Biochemist: The target is a sulfotransferase family protein from Gammaproteobacteria, possibly just one domain of it.

Target sequence: MKAPRKIFITGLPRTGTTSICQAMLDLGFKVAHTAYSAEARSCAEVIADTPIFCDFEVLSKQYPEAKFVHLTRDSALWLPSIKQLLNRMFKNVTRTDGGFNPTLKRCYQSVFSPLTRDNINSDQFLSSIYQQHYHAVLNCFKEQPNRLLVIDVAQPESFTQLLSFLAIDSAPISGFKQVNIGGKITYWNSIKHINKVDSNLK

Starting antibody Fv, numbered sequentially along each chain: VH: QVQLVQSGAEVKKPGSSVKVSCKASGGDFIIEVLSWVRQAPGQGLEWMGGILPILRKTNYAQKFQGRVTITADESTSTAYMELSSLRSEDTAVYYCAREVIDKLGLGLDVWGQGTTVTVSS VL: QSVLTQPPSVSEAPRQRVTISCSGSSSIMRSYGINWYQQLPGKAPKLLIYYDDIRASGVSDRFSGSKSGTSASLAISGLQSEDEADYYCAAWDFVKVRSVFGGGTQLTVL

Structural biologist: All structures and binding outcomes here are computed predictions, and none has been measured.

Biochemist: The first variant is H:D102K/L:V95L, where H: and L: mark the antibody's heavy and light chains and unprefixed residues are the target's. H:D102 grazes Q132, and L:V95 packs against T72 and Y134. Is this likely to strengthen binding?

Structural biologist: Yes, likely, so it becomes the baseline. L:L95 keeps those contacts and adds Y130, while H:K102 finds no steady partner and L:Y51 loses its hydrogen bond to S127. The longer leucine may fill the aromatic patch better, though either substitution could be responsible.

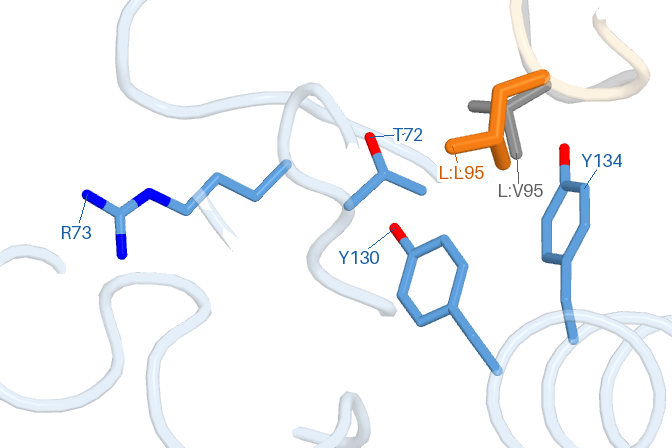
L:V95L beside T72, R73, Y130 and Y134, with the old side chain gray, the new one orange and target residues blue. These views use one predicted model apiece and draw its polar contacts as dashes; the text goes by what most predictions agree on, which may be fewer bonds.

Biochemist: Rate H:D28Y/L:L95Y: helps, hurts, or neutral? H:D28 forms a salt bridge with K142, and L:L95 lies against T72, Y130 and Y134.

Structural biologist: It hurts predicted binding badly, and the antibody cannot be placed with confidence. Tyrosine cannot form that salt bridge and may be too bulky at L:95.

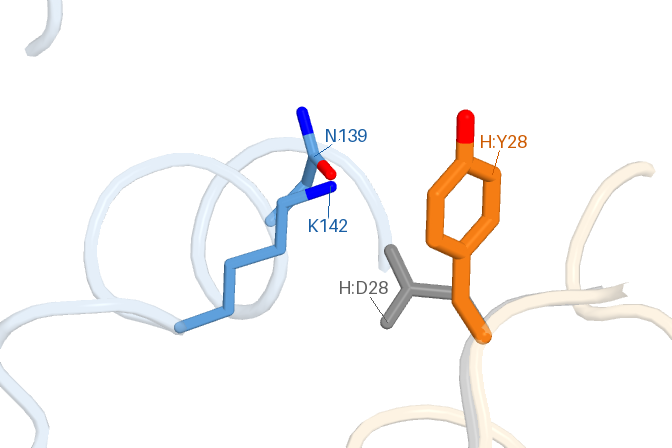
H:D28Y near N139 and K142, overlaid on the baseline pose.

Biochemist: Next is H:L55R/H:L104E/L:I54L/L:F94L. H:L55 contacts L138 and V150, H:L104 meets Q132, L:I54 brushes Q124, and L:F94 rests on Y134, H135 and L138. Does this disrupt association?

Structural biologist: Yes, severely in the prediction, and no reliable pose emerges. Charging two packing leucines and removing an aromatic ring could each be costly, but I cannot separate the effects.

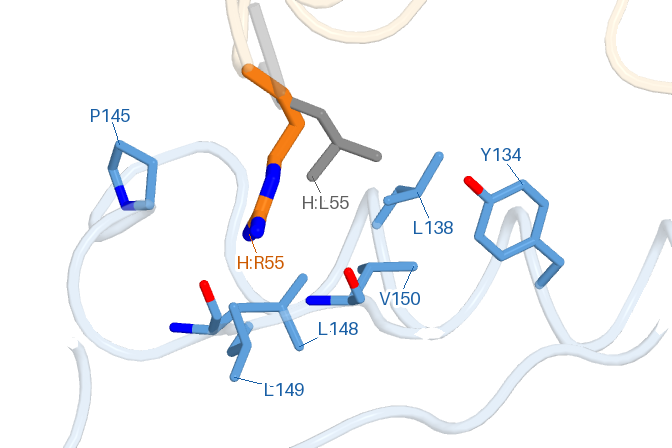
H:L55R near Y134, L138, P145 and V150, overlaid on the baseline pose.

Biochemist: H:I54 sits against L138, K142 and P145, and L:F94 against Y134, H135 and L138. Is H:I54L/L:F94H likely to strengthen binding?

Structural biologist: No, it probably weakens it greatly. H:L54 keeps the same partners and H:I30 gains K142, but L:H94 makes no lasting contact. I suspect the more polar ring suits this patch poorly, although leucine's different branching could also matter.

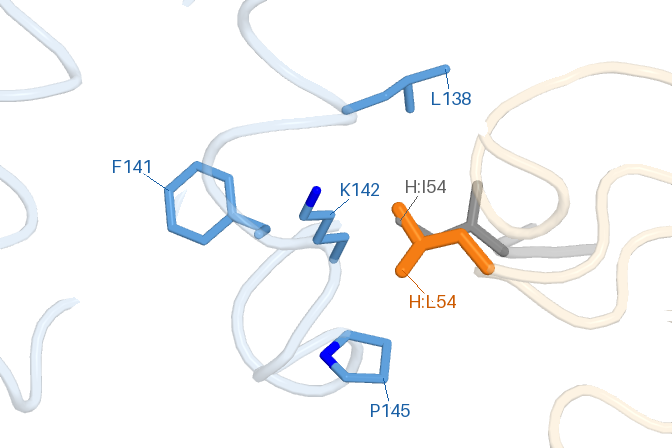
H:I54L beside L138, F141, K142 and P145.

Biochemist: How would you rate H:I31L/H:I54F/H:I101D/L:D53N? H:I31 contacts L138 and N139, H:I54 is unchanged on L138, K142 and P145, H:I101 leans on H135, and L:D53 skims Q124.

Structural biologist: It is predicted to hurt a great deal. H:L31 keeps its partners, H:F54 adds F141 and L148, L:N53 hydrogen-bonds to Q124, and H:K102 reaches H135. However, H:D101 loses H135, and H:D28 stops packing against K142. Those losses may dominate; extra contacts do not guarantee a better fit.

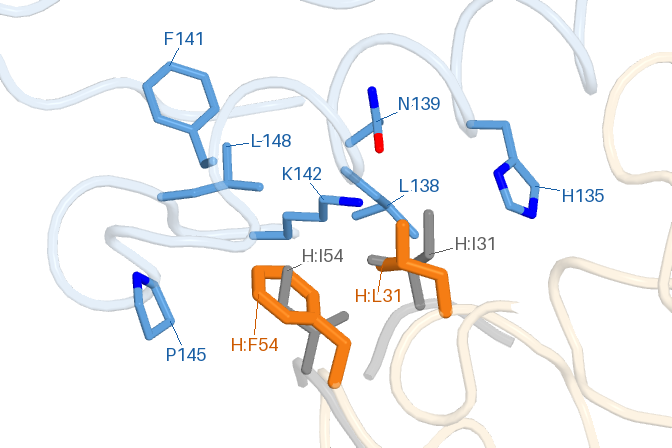
H:I54F/H:I31L among H135, L138, N139, F141, K142 and P145.

Biochemist: H:K103 only just reaches Q132, and L:K96 forms a salt bridge with D74. Does H:K103E/L:K96R disrupt association?

Structural biologist: Yes, it is predicted to be strongly disrupted, with no trustworthy pose. The old contacts hardly explain this, since arginine keeps the positive charge and H:K103 contributes little visible contact.

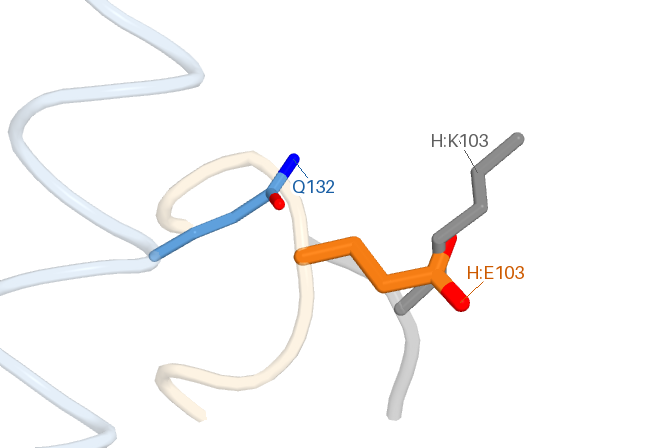
H:K103E near Q132, overlaid on the baseline pose.

Biochemist: Is H:I54E/L:L95Q likely to strengthen binding? It replaces the isoleucine on L138, K142 and P145, and the leucine on T72, Y130 and Y134.

Structural biologist: No, it probably weakens it sharply, and the binding pose is uncertain. Both sites offer largely nonpolar surface, where burying polar groups would cost hydration, even with K142 near the glutamate.

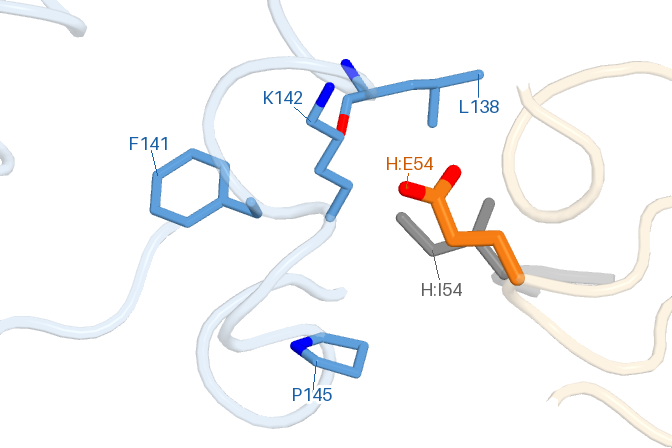
H:I54E near L138, F141, K142 and P145, overlaid on the baseline pose.

Biochemist: Rate H:L52I/H:L55Y. H:L52 lightly touches Y134 and L138, while H:L55 nestles against L138 and V150.

Structural biologist: It hurts heavily in the prediction, again without a dependable pose. Tyrosine may crowd the space by V150, or isoleucine's branching may disturb CDR-H2.

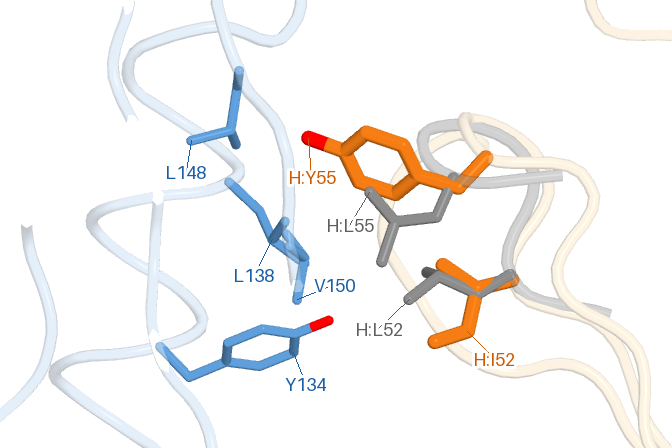
H:L55Y/H:L52I near Y134, L138, L148 and V150.

Biochemist: Now take H:V33I/H:I101L/L:I54E/L:D93N. H:I101 contacts H135, L:I54 grazes Q124, and neither H:V33 nor L:D93 has a steady target partner. Does this disrupt association?

Structural biologist: No, association is predicted to improve, making this the new baseline. H:L101 stays on H135, and the other new residues make no stable contact. Elsewhere, H:I30 gains K142, H:I31 gains H135, and L:S31 hydrogen-bonds to D74. The loops may settle more snugly, but no single substitution can take the credit.

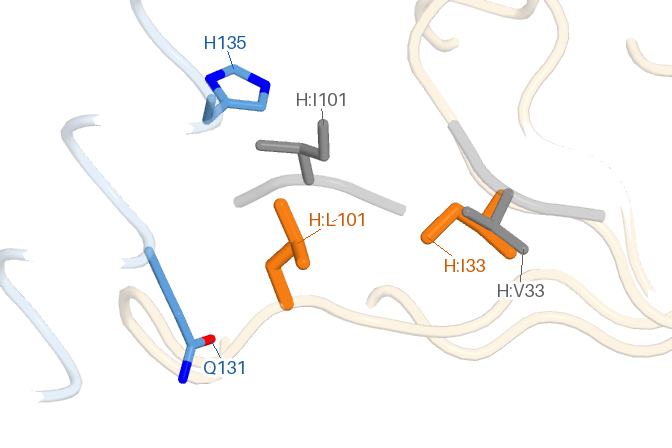
H:I101L/H:V33I near Q131 and H135, with the old binder overlaid on the new pose.

Biochemist: H:G107 has no regular target contact, and L:R30 brushes S75 and A76. Is H:G107D/L:R30G likely to strengthen binding?

Structural biologist: No, it probably weakens it. Neither new residue engages the target, L:S31 loses its hydrogen bond to D74, and L:F94 slips off Y130 and Q131. Removing one glycine and introducing another may change the loop shapes that position those residues.

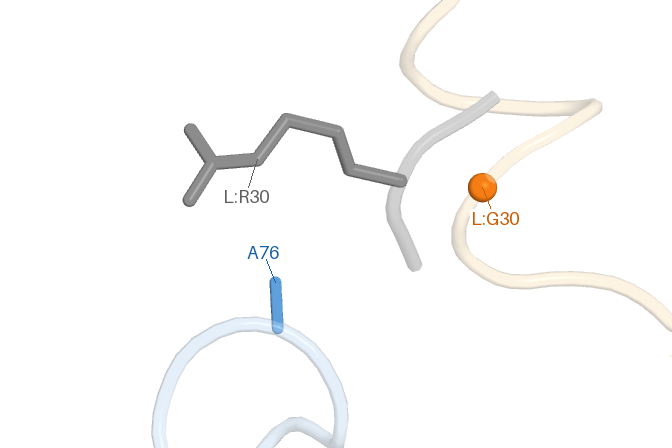
L:R30G beside A76.

Biochemist: Does H:I54T alone help, hurt, or make no difference? The isoleucine still packs against L138, K142 and P145.

Structural biologist: It hurts predicted binding greatly. H:T54 barely reaches L138 and P145, although H:I31 picks up K142. Threonine keeps the branching but is smaller and more polar, so this single substitution suggests that isoleucine's nonpolar bulk matters.

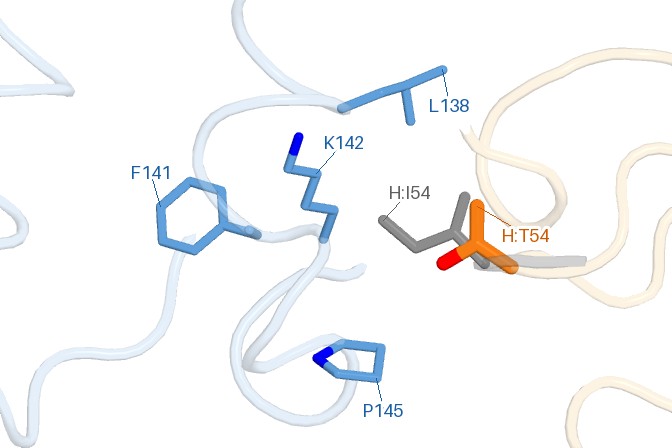
H:I54T beside L138, F141, K142 and P145.

Biochemist: H:L106, in CDR-H3, makes no steady contact with the target. Does H:L106D disrupt association?

Structural biologist: No, the prediction is for stronger association, and this becomes the baseline. H:D106 also stays clear of the target, but H:L52 now packs against L138 and H:L104 against H135. The benefit looks indirect, perhaps through a more favorable loop conformation.

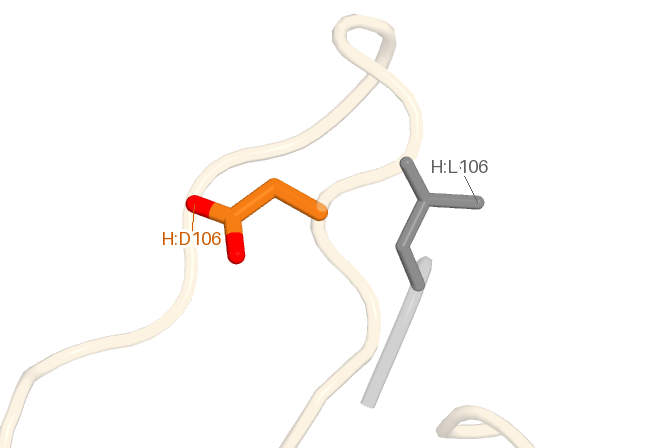
H:L106D, with no target residue close enough to be drawn.

Biochemist: H:L101 rests against H135. Is H:L101N likely to strengthen binding?

Structural biologist: No, it probably weakens it. H:N101 only grazes H135. Together with the contact that aspartate lost earlier, this suggests the histidine ring is better covered by a nonpolar side chain.

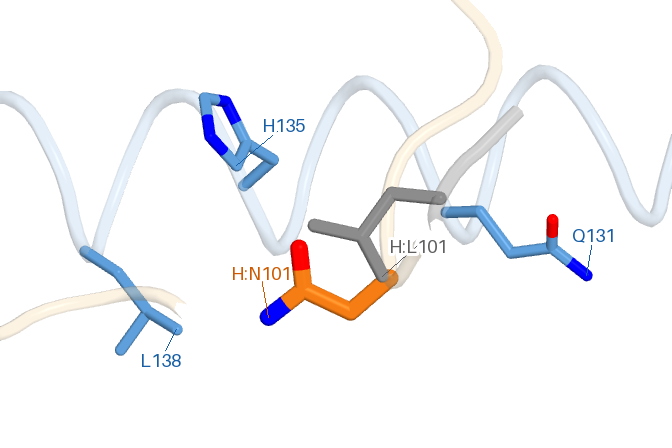
H:L101N near Q131, H135 and L138.

Biochemist: Rate H:K102D/L:L95P. In the current baseline, H:K102 packs against Q124 and hydrogen-bonds to it, while L:L95 covers T72, Y130 and Y134.

Structural biologist: It is expected to hurt severely. H:D102 lets go of Q124, and L:P95 trades Y134 for R73. L:Y51 engages Q124 and L:S31 meets A76, but the contacts of H:K103 with S128, H:L104 with H135, and L:S31 with D74 disappear. Aspartate's shorter reach and proline's backbone constraint could both contribute.

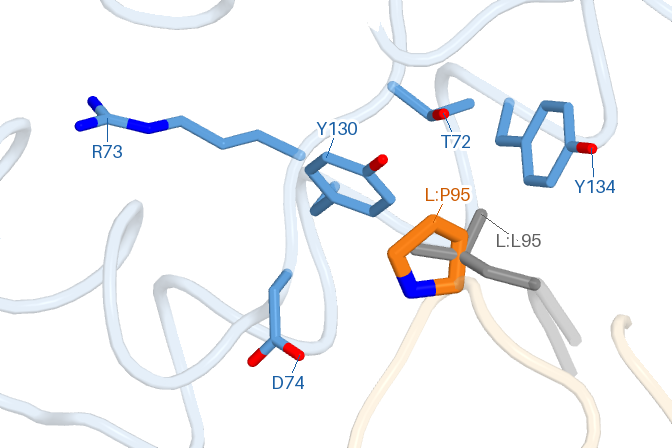
L:L95P beside T72, R73, D74, Y130 and Y134.

Biochemist: H:L55 packs against V150. Does H:L55D disrupt association?

Structural biologist: Yes, the predicted disruption is large. H:D55 scarcely touches V150, and H:L52 loses L138, though H:I30 gains P145 and L:K96 forms a salt bridge with D74. A carboxylate probably fits poorly against this hydrophobic surface, much as the variants carrying arginine or tyrosine here fared badly.

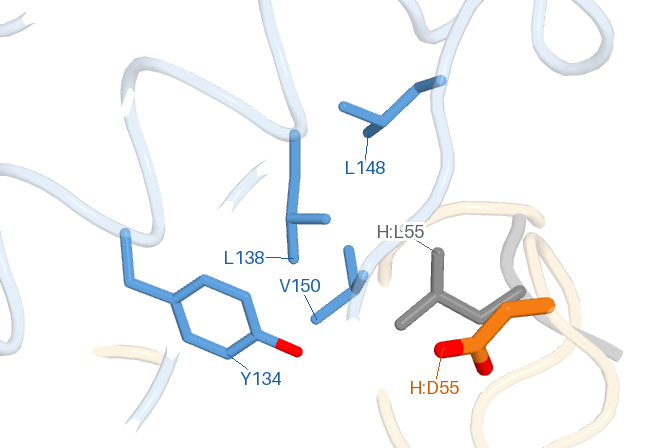
H:L55D near Y134, L138, L148 and V150.

Biochemist: Which design comes out best overall?

Structural biologist: The one carrying H:V33I/H:I101L/H:D102K/H:L106D/L:I54E/L:D93N/L:V95L. It is predicted to bind far better than the start, with a confidently modelled interface.

Its sequence is: VH: QVQLVQSGAEVKKPGSSVKVSCKASGGDFIIEILSWVRQAPGQGLEWMGGILPILRKTNYAQKFQGRVTITADESTSTAYMELSSLRSEDTAVYYCAREVLKKLGDGLDVWGQGTTVTVSS VL: QSVLTQPPSVSEAPRQRVTISCSGSSSIMRSYGINWYQQLPGKAPKLLIYYDDERASGVSDRFSGSKSGTSASLAISGLQSEDEADYYCAAWNFLKVRSVFGGGTQLTVL

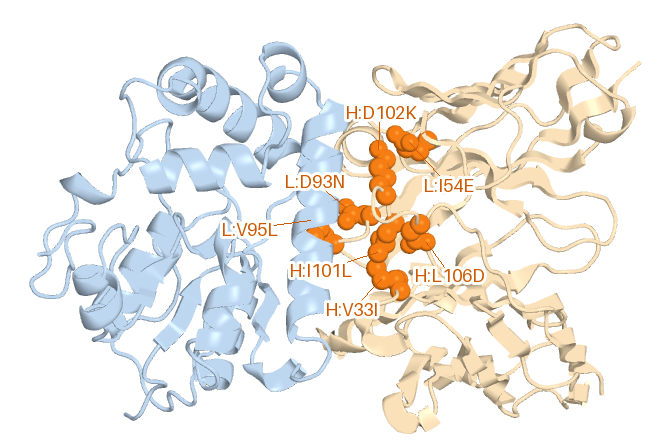
The whole final complex, with the target pale blue, the binder pale orange and side chains that differ from the start as orange spheres.

Biochemist: So what does this target want from a binder?

Structural biologist: The predictions favor close nonpolar packing along the helical surface around Y134, H135 and L138. The clearest cases, backed by single substitutions, are isoleucine at H:54 against L138, K142 and P145, leucine at H:55 against V150, and leucine at H:101 against H135. H:I30, H:I31, H:L52 and H:L104 extend that surface. Less directly, they favor L:F94 against Q131 and Y134, and L:L95 against T72, Y130 and Y134.

Polar partners line the edges: H:D28 pairs with K142, H:K102 with Q124, and L:S31 with D74. Away from the target, aspartate is preferred to leucine at H:106.

The predictions argue against polar or charged side chains at H:54, H:55 and H:101. Variants with larger aromatics at H:54, H:55 or L:95, or without the phenylalanine at L:94, also fare poorly, though each carries other substitutions that may share the blame.